# Side-chain changes in a minibinder against argininosuccinate synthase

Target, argininosuccinate synthase: MKPTVKVSWSGGKDSTCAVLLHLEAGHKVKAVNYTPMFTEEIPLLLKDHYEFIQKTAERFRDWGAEVYMVTGMTYCDYVLRRKTKGADKGGIMGFPCFIPRMCKFKNFGKIKELKSCDVGCYDYEDIGIAYDEKKRQTQLNEKLRSILVEYEITEQQAMEICKHCDLLSPLYEHYKRDGCTLCPNAPKREREQWFREYPEAVPILKELQDKVRAEKPEQSPLRNHEWFLQGGQNEE

Starting binder: MKFKDLDDFMEYLKEYLKEYGSFDVEELFDDVVDIAMKLNKEEYEIVFEFVMENADEDEDERKFWHDFLVELAKYLYPNQ

Backbone model:
Amino acid sequence: MKPTVKVSWSGGKDSTCAVLLHLEAGHKVKAVNYTPMFTEEIPLLLKDHYEFIQKTAERFRDWGAEVYMVTGMTYCDYVLRRKTKGADKGGIMGFPCFIPRMCKFKNFGKIKELKSCDVGCYDYEDIGIAYDEKKRQTQLNEKLRSILVEYEITEQQAMEICKHCDLLSPLYEHYKRDGCTLCPNAPKREREQWFREYPEAVPILKELQDKVRAEKPEQSPLRNHEWFLQGGQNEE
Amino acid sequence: MKFKDLDDFMEYLKEYLKEYGSFDVEELFDDVVDIAMKLNKEEYEIVFEFVMENADEDEDERKFWHDFLVELAKYLYPNQ
């Protein structure tokens, strides 16, 4: 009997490859995509990547997958959310503090929404960890698996499989990562492209920055994406 | 600046625990980051141990606390 698998599908090369391989194996696939949103209308993704995700979701559905698209709380709403405990009770959350791999918005928006997404019954989950990502493999077990590891597929091989099947995001023509465009790990040129693609985000971000500065005048150095807090230097 | 040193922050954590019963990582995240920038490694380890001893019993929250404190330590004390 073929398993039913819940796949965390980001739209990146590894997780897209994982969905494809489960479908090719004849498994029942329940794919869950989280798309980070700046506002309800503006994604925290480049347009080509966002469109790729939407189109690929439909292709996966045509091939028999169930695809669940979740967004969670928007970035703007998260920043303005009021604290309920501690010294800052009643104050806003503010811009997410960043530690490498530990963004508050990602962890409390994205991961919570993926876990709470009710897809019904399934036999195990797949998180699309590539074979050459050895340190990340320590989290795998009988209920949390990776078909890439089981088939010994590296990140490069996953990219090549996606490309061969016309399932590789156009993002990878210019960028090595698929993540939030406001992440400090995002290249500056990716963030600049996002502002060009969504110029309406600029005044929204400036208003958000003003609100944060009024309520939280001191900011941690670990929020070192200060650049977007000041706006673009060439706005003139 | 809410907290000036280890003693100040530890007193705050004790009052927090008394009032709320456990440490909410989402609410305390920024406070921990901010004070950790002023602590040496030995002082940080005192905070780390106290937080983990009194973290919520929920396994997901405990895991996030642990991962957060470990990653912050790697950032602050990279030669460890």

The site on the target has a lysine-rich loop (R81 to K89), a largely nonpolar stretch (F98 to M102), a helical face (K104 to K115) and a second loop (S220 to R223). Helix 1 of the binder lies against the lysine-rich loop, helix 2 crosses the middle of the site, and helix 4 meets the nonpolar stretch and the helical face. All structures and outcomes here are computed, and none is an experimental measurement. Each step modifies the best design so far and is compared with it.

## Helices 2 and 4

Step 1 makes E26->D/M37->Q, and the variant comes out far behind in the prediction. Binder E26 had a hydrogen bond to target Y78, a salt bridge to R81 and contact with M93 and F108, while binder M37 rested on target P221 and L222. The variant has no reliably modelled binding position. Aspartate may be too short and glutamine too polar for these surroundings, but the two effects cannot be separated.

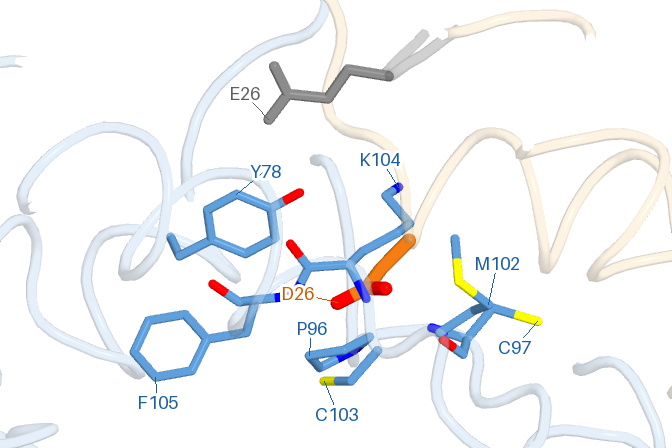
E26->D laid onto the earlier design's pose near target Y78, K104 and F105, with the old side chain gray, the new one orange and target residues blue. In every panel, a dashed line is a polar contact in that particular model; the discussion ignores those that don't recur across predictions.

Step 2, R62->Y, leaves the prediction about level. Neither side chain at this helix 4 position keeps in contact with the target, which may explain why trading a charge for a ring matters little. The starting design is retained.

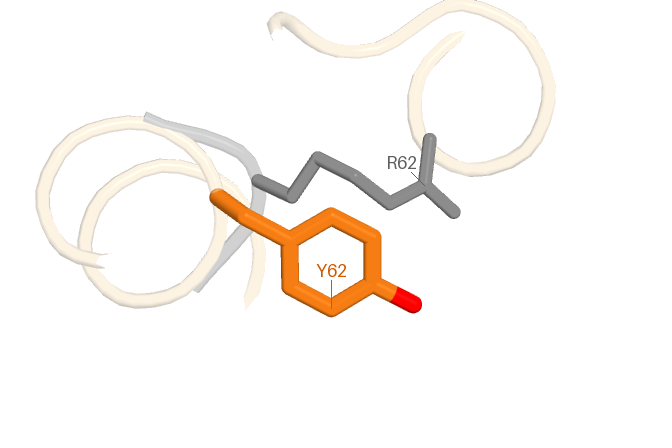
R62->Y, with no target residue close enough to be drawn.

In step 3, E71->Y gives an equivalent predicted binder. The glutamate in helix 4 lay against target M102, and the tyrosine reaches P100 as well. A ring suits these nonpolar neighbours, yet the wider contact brings no clear advantage and is not kept.

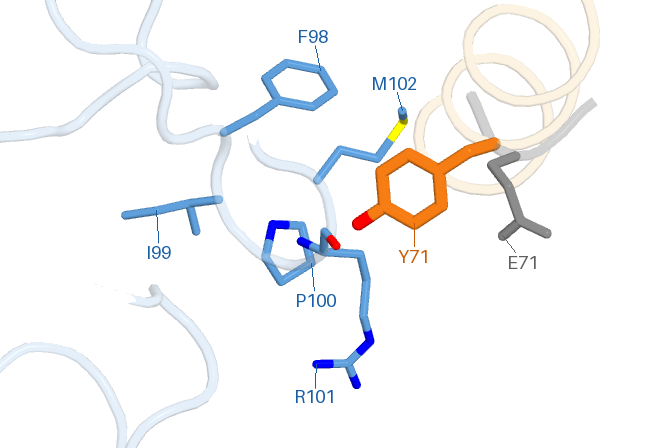
E71->Y beside target P100, R101 and M102.

With D24->G/F64->L, step 4 is far inferior by the score. Binder D24, in the loop before helix 2, formed a salt bridge with target K85, and binder F64 covered target M102, N107 and F108. The model cannot place the variant with confidence. Glycine removes the charge and can loosen a loop, while leucine offers less surface than phenylalanine; either could be responsible.

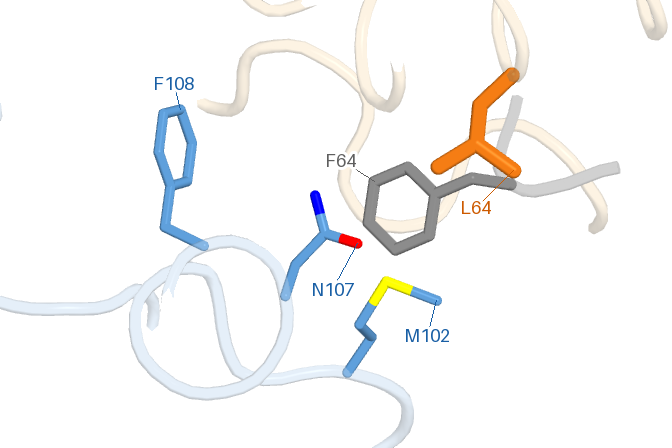
F64->L near target M102, N107 and F108.

## The N-terminus, helix 1 and position 26

Step 5 introduces K2->S and is about even by the score. The lysine formed a salt bridge with target D88, whereas serine has no lasting partner. An unfavourable approach of binder D31 to D88 also disappears. The bridge seems dispensable, though the two effects may offset each other. K2 stays.

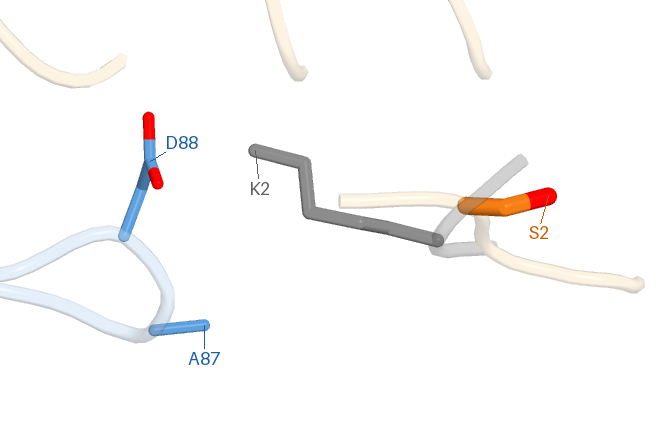
K2->S near target A87 and D88.

E26->M, in step 6, neither gains nor loses ground in the prediction. Methionine gives up the hydrogen bond to target Y78 and the salt bridge to R81. Instead it lies against Y78, K104 and F108, and its backbone hydrogen-bonds to K104. A long nonpolar side chain can apparently replace the acid, suggesting that reach matters more here than charge. E26 is retained.

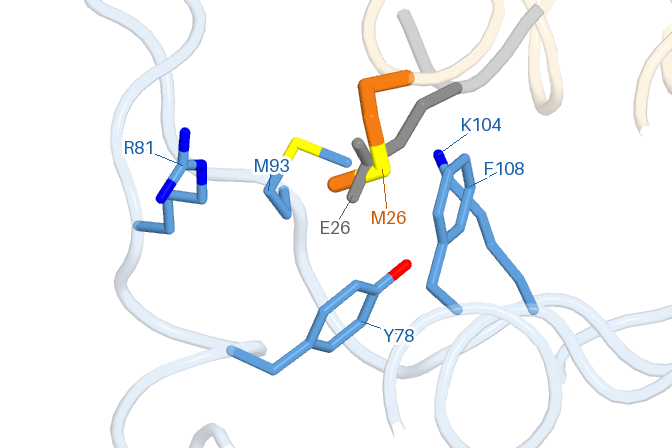
E26->M among target Y78, R81, M93, K104 and F108.

Step 7 tries K2->E, again with no real difference in predicted binding. The bridge to target D88 is lost and the glutamate sits near the like charge of target E218, while binder D31 no longer crowds D88. Tolerance of both serine and a reversed charge suggests that this terminal position contributes little. The change is not adopted.

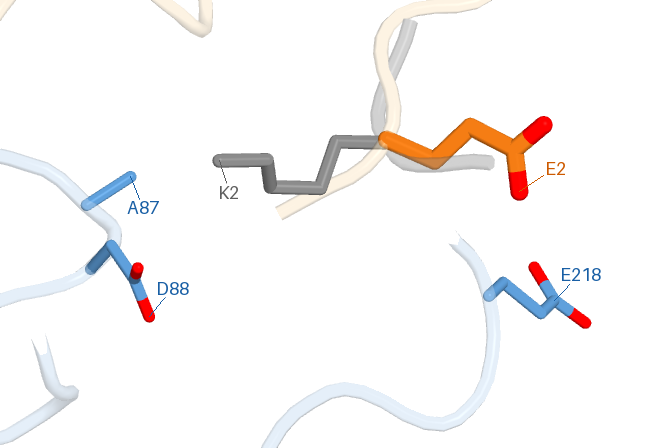
K2->E with target A87, D88 and E218.

Step 8 combines Y12->W/E26->T and yields a poorer predicted binder. Tryptophan still covers target G86 and A87 but lacks the tyrosine's hydrogen bond to the A87 backbone, and binder Y20 loses its bond to the G86 backbone. Threonine keeps only target M93 among the partners of E26. Its short reach would fit the reading from step 6, but the disturbance along helix 1 could equally explain the decline.

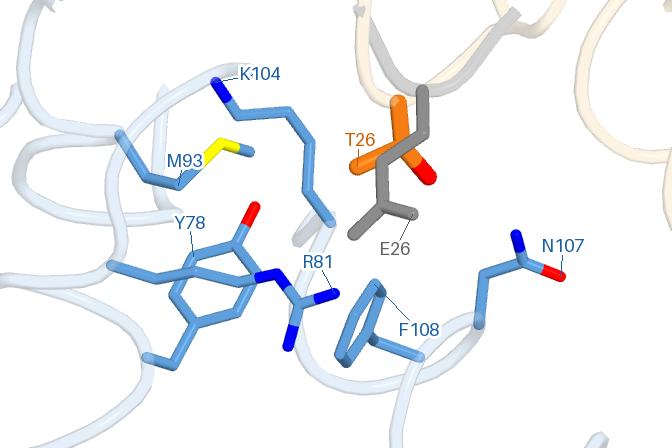
E26->T near target Y78, R81, M93 and F108.

## The centre of the site and the nonpolar stretch

Step 9 makes F50->Y/F68->M, which comes out far ahead in the prediction. Position 50, in helix 3, has no persistent target contact with either side chain. In helix 4, F68 lay on target I99, whereas M68 lies on M102. Helix 2 also adjusts: binder E26 gains a backbone hydrogen bond to target K104, and binder E27 adds a bond to the target's K85 backbone and contact with M93. Flexible methionine may let the binder seat better, or Y50 may act through the fold; neither change is tested alone. Both are carried forward in the best design so far.

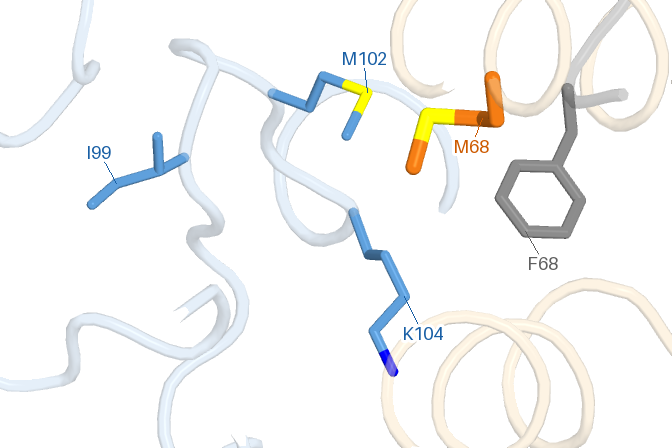
F68->M beside target I99, M102 and K104.

The pair E27->G/D30->E in step 10 is inferior by the score. Binder E27 hydrogen-bonded to target T84 and to the backbone of T84 and K85, while glycine only grazes this loop. E30 preserves the salt bridges of D30 to target K83, K104 and R223, but loses a backbone hydrogen bond with R223 and approaches the negative D88. Binder Y12 and Y16 also lose contacts with the loop. A weaker hold on the loop is a plausible cause, although both changes may contribute.

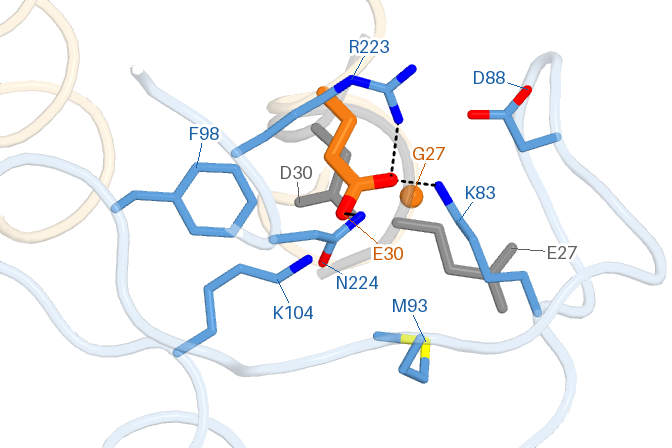
E27->G/D30->E among target K83, D88, M93, K104 and R223.

Step 11, Y75->V, is a comparable predicted binder. The tyrosine in helix 4 spanned target I99, P100 and L222, and valine touches only P100. The large ring therefore seems unnecessary, at least when its replacement is nonpolar. With no gain, Y75 stays.

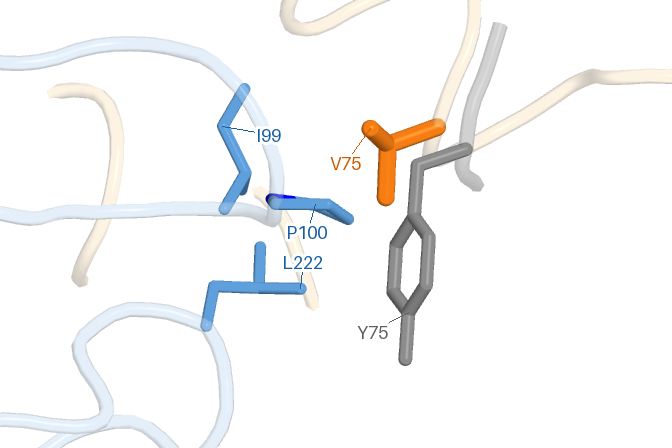
Y75->V near target I99, P100 and L222.

F29->R/D30->K puts step 12 far behind in the prediction. Binder F29 sat against target F98 and M102, and binder D30 paired with target K83, K104 and R223. No dependable arrangement of the complex emerges for the variant. Lysine would probably be repelled by that positive cluster, and arginine would bring charge to a nonpolar patch, but their separate costs are unknown.

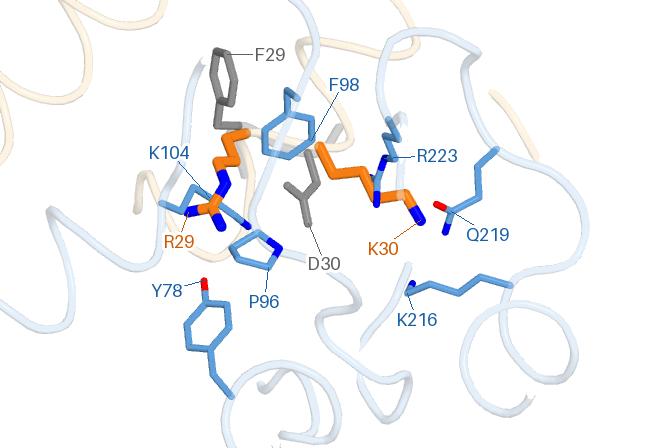
F29->R/D30->K laid onto the earlier design's pose near target F98, K104 and R223.

## Helix 4 and the flanks of the site

In step 13, D60->W ties with the best design so far in the prediction. The aspartate formed a salt bridge with target K115, whereas tryptophan lies against I111 and K115. Nonpolar contact with isoleucine and the lysine's carbon chain may compensate for the lost charge pair. D60 is kept.

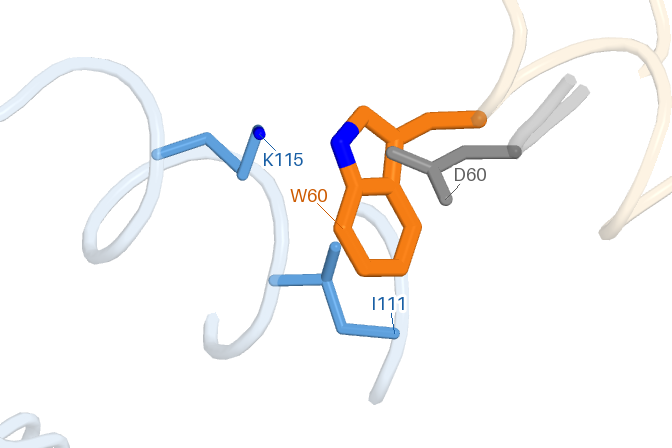
D60->W beside target I111 and K115.

Step 14 applies Y20->Q/M68->W and produces a much poorer predicted binder. Glutamine still touches target K85 but loses the tyrosine's hydrogen bond to the G86 backbone. Tryptophan stays on target M102 and adds a bond to the I99 backbone, yet the hydrogen bonds that binder E26 and E27 gained in step 9 disappear. A bulky ring at 68 may unseat helix 2, consistent with the earlier gain when phenylalanine was replaced, but the loss of Y20 is an equally open explanation.

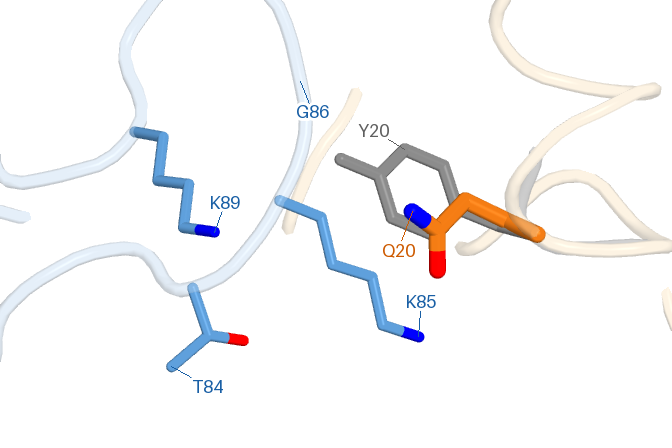
Y20->Q beside target T84, K85, G86 and K89.

With D67->N alone, step 15 is superior by the score. Neither side chain at this helix 4 position holds a target contact. Nearby, binder D58 gains a salt bridge to target K115 and binder E61 meets target K112. Removing a charge from this acidic part of the binder may help helix 4 settle, but the contacts do not establish a cause; the D58 bridge also appears in step 14. N67 joins Y50 and M68 in the best design so far.

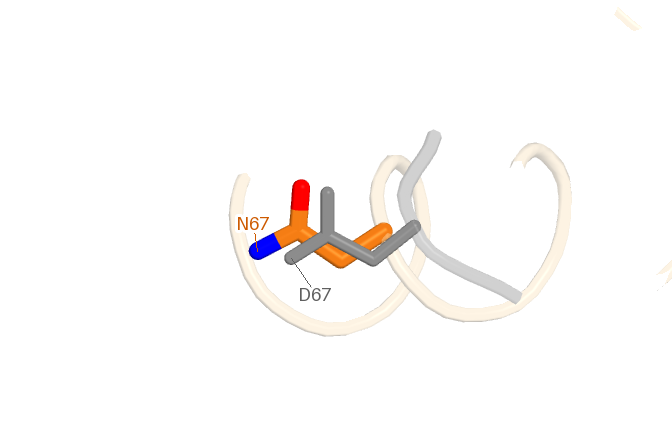
D67->N, with no target residue near enough to be shown.

Step 16, F64->W/Y75->D, comes out behind in the prediction. Binder F64 lay on target K104, N107 and I111, whereas tryptophan shifts to F108 and I111. D75 keeps target P100 and forms a salt bridge with R101, but leaves I99 and L222. The new D58 and E61 contacts are lost too. Since valine at 75 also left I99 and L222 without penalty, the added charge or the larger ring at 64 is a likelier cause. Neither change is kept.

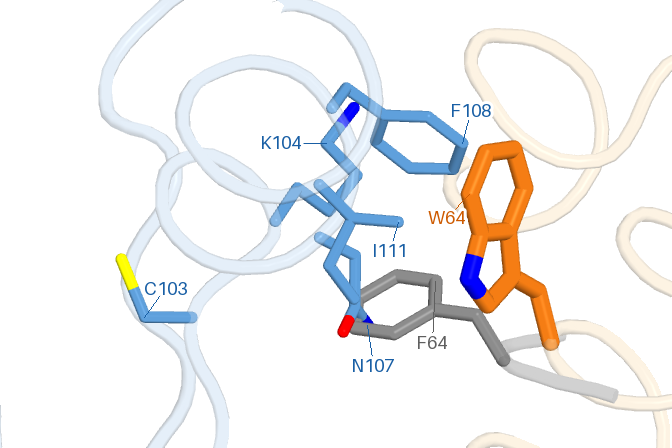
F64->W near target K104, N107, F108 and I111.

## The interface as a whole

The best design overall carries F50->Y/D67->N/F68->M. It is a far better predicted binder than the starting design, and its interface is modelled with confidence.

Final binder: MKFKDLDDFMEYLKEYLKEYGSFDVEELFDDVVDIAMKLNKEEYEIVFEYVMENADEDEDERKFWHNMLVELAKYLYPNQ

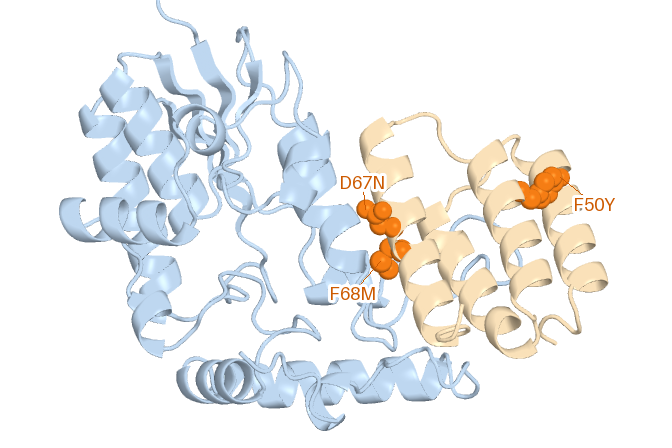
The whole final complex, with the target pale blue, the binder pale orange and the side chains that differ from the start as orange spheres.

The predictions favor an acidic helix 2 against this positively charged site. Binder D30 pairs with target K83, K104 and R223, and binder E27 hydrogen-bonds to the T84 and K85 portion of the loop. Position 26 appears to need a long side chain, either glutamate or methionine, to reach target Y78 and F108. Binder Y12 and Y20 supply rings and hydrogen bonds to the target backbone at A87 and G86.

Nonpolar side chains carry much of the rest: binder F29, V33 and M37 against target F98, P221 and L222, binder F64 on the helical face, and binder M68 on target M102. Away from direct contact, the predictions favor asparagine over aspartate at binder 67, and Y50 accompanies M68 in the largest gain. Binder positions 2, 60, 62, 71 and 75 each tolerate substitution without benefit.

The predictions argue against positive charge at binder 29 and 30, short side chains at 26 and 27, replacing the tyrosines at 12 and 20 or F64, and a large ring at 68. The same goes for glycine at 24, glutamine at 37, glutamate at 30 and aspartate at 75. All of these cautions come from paired changes, so the share of each position remains an inference.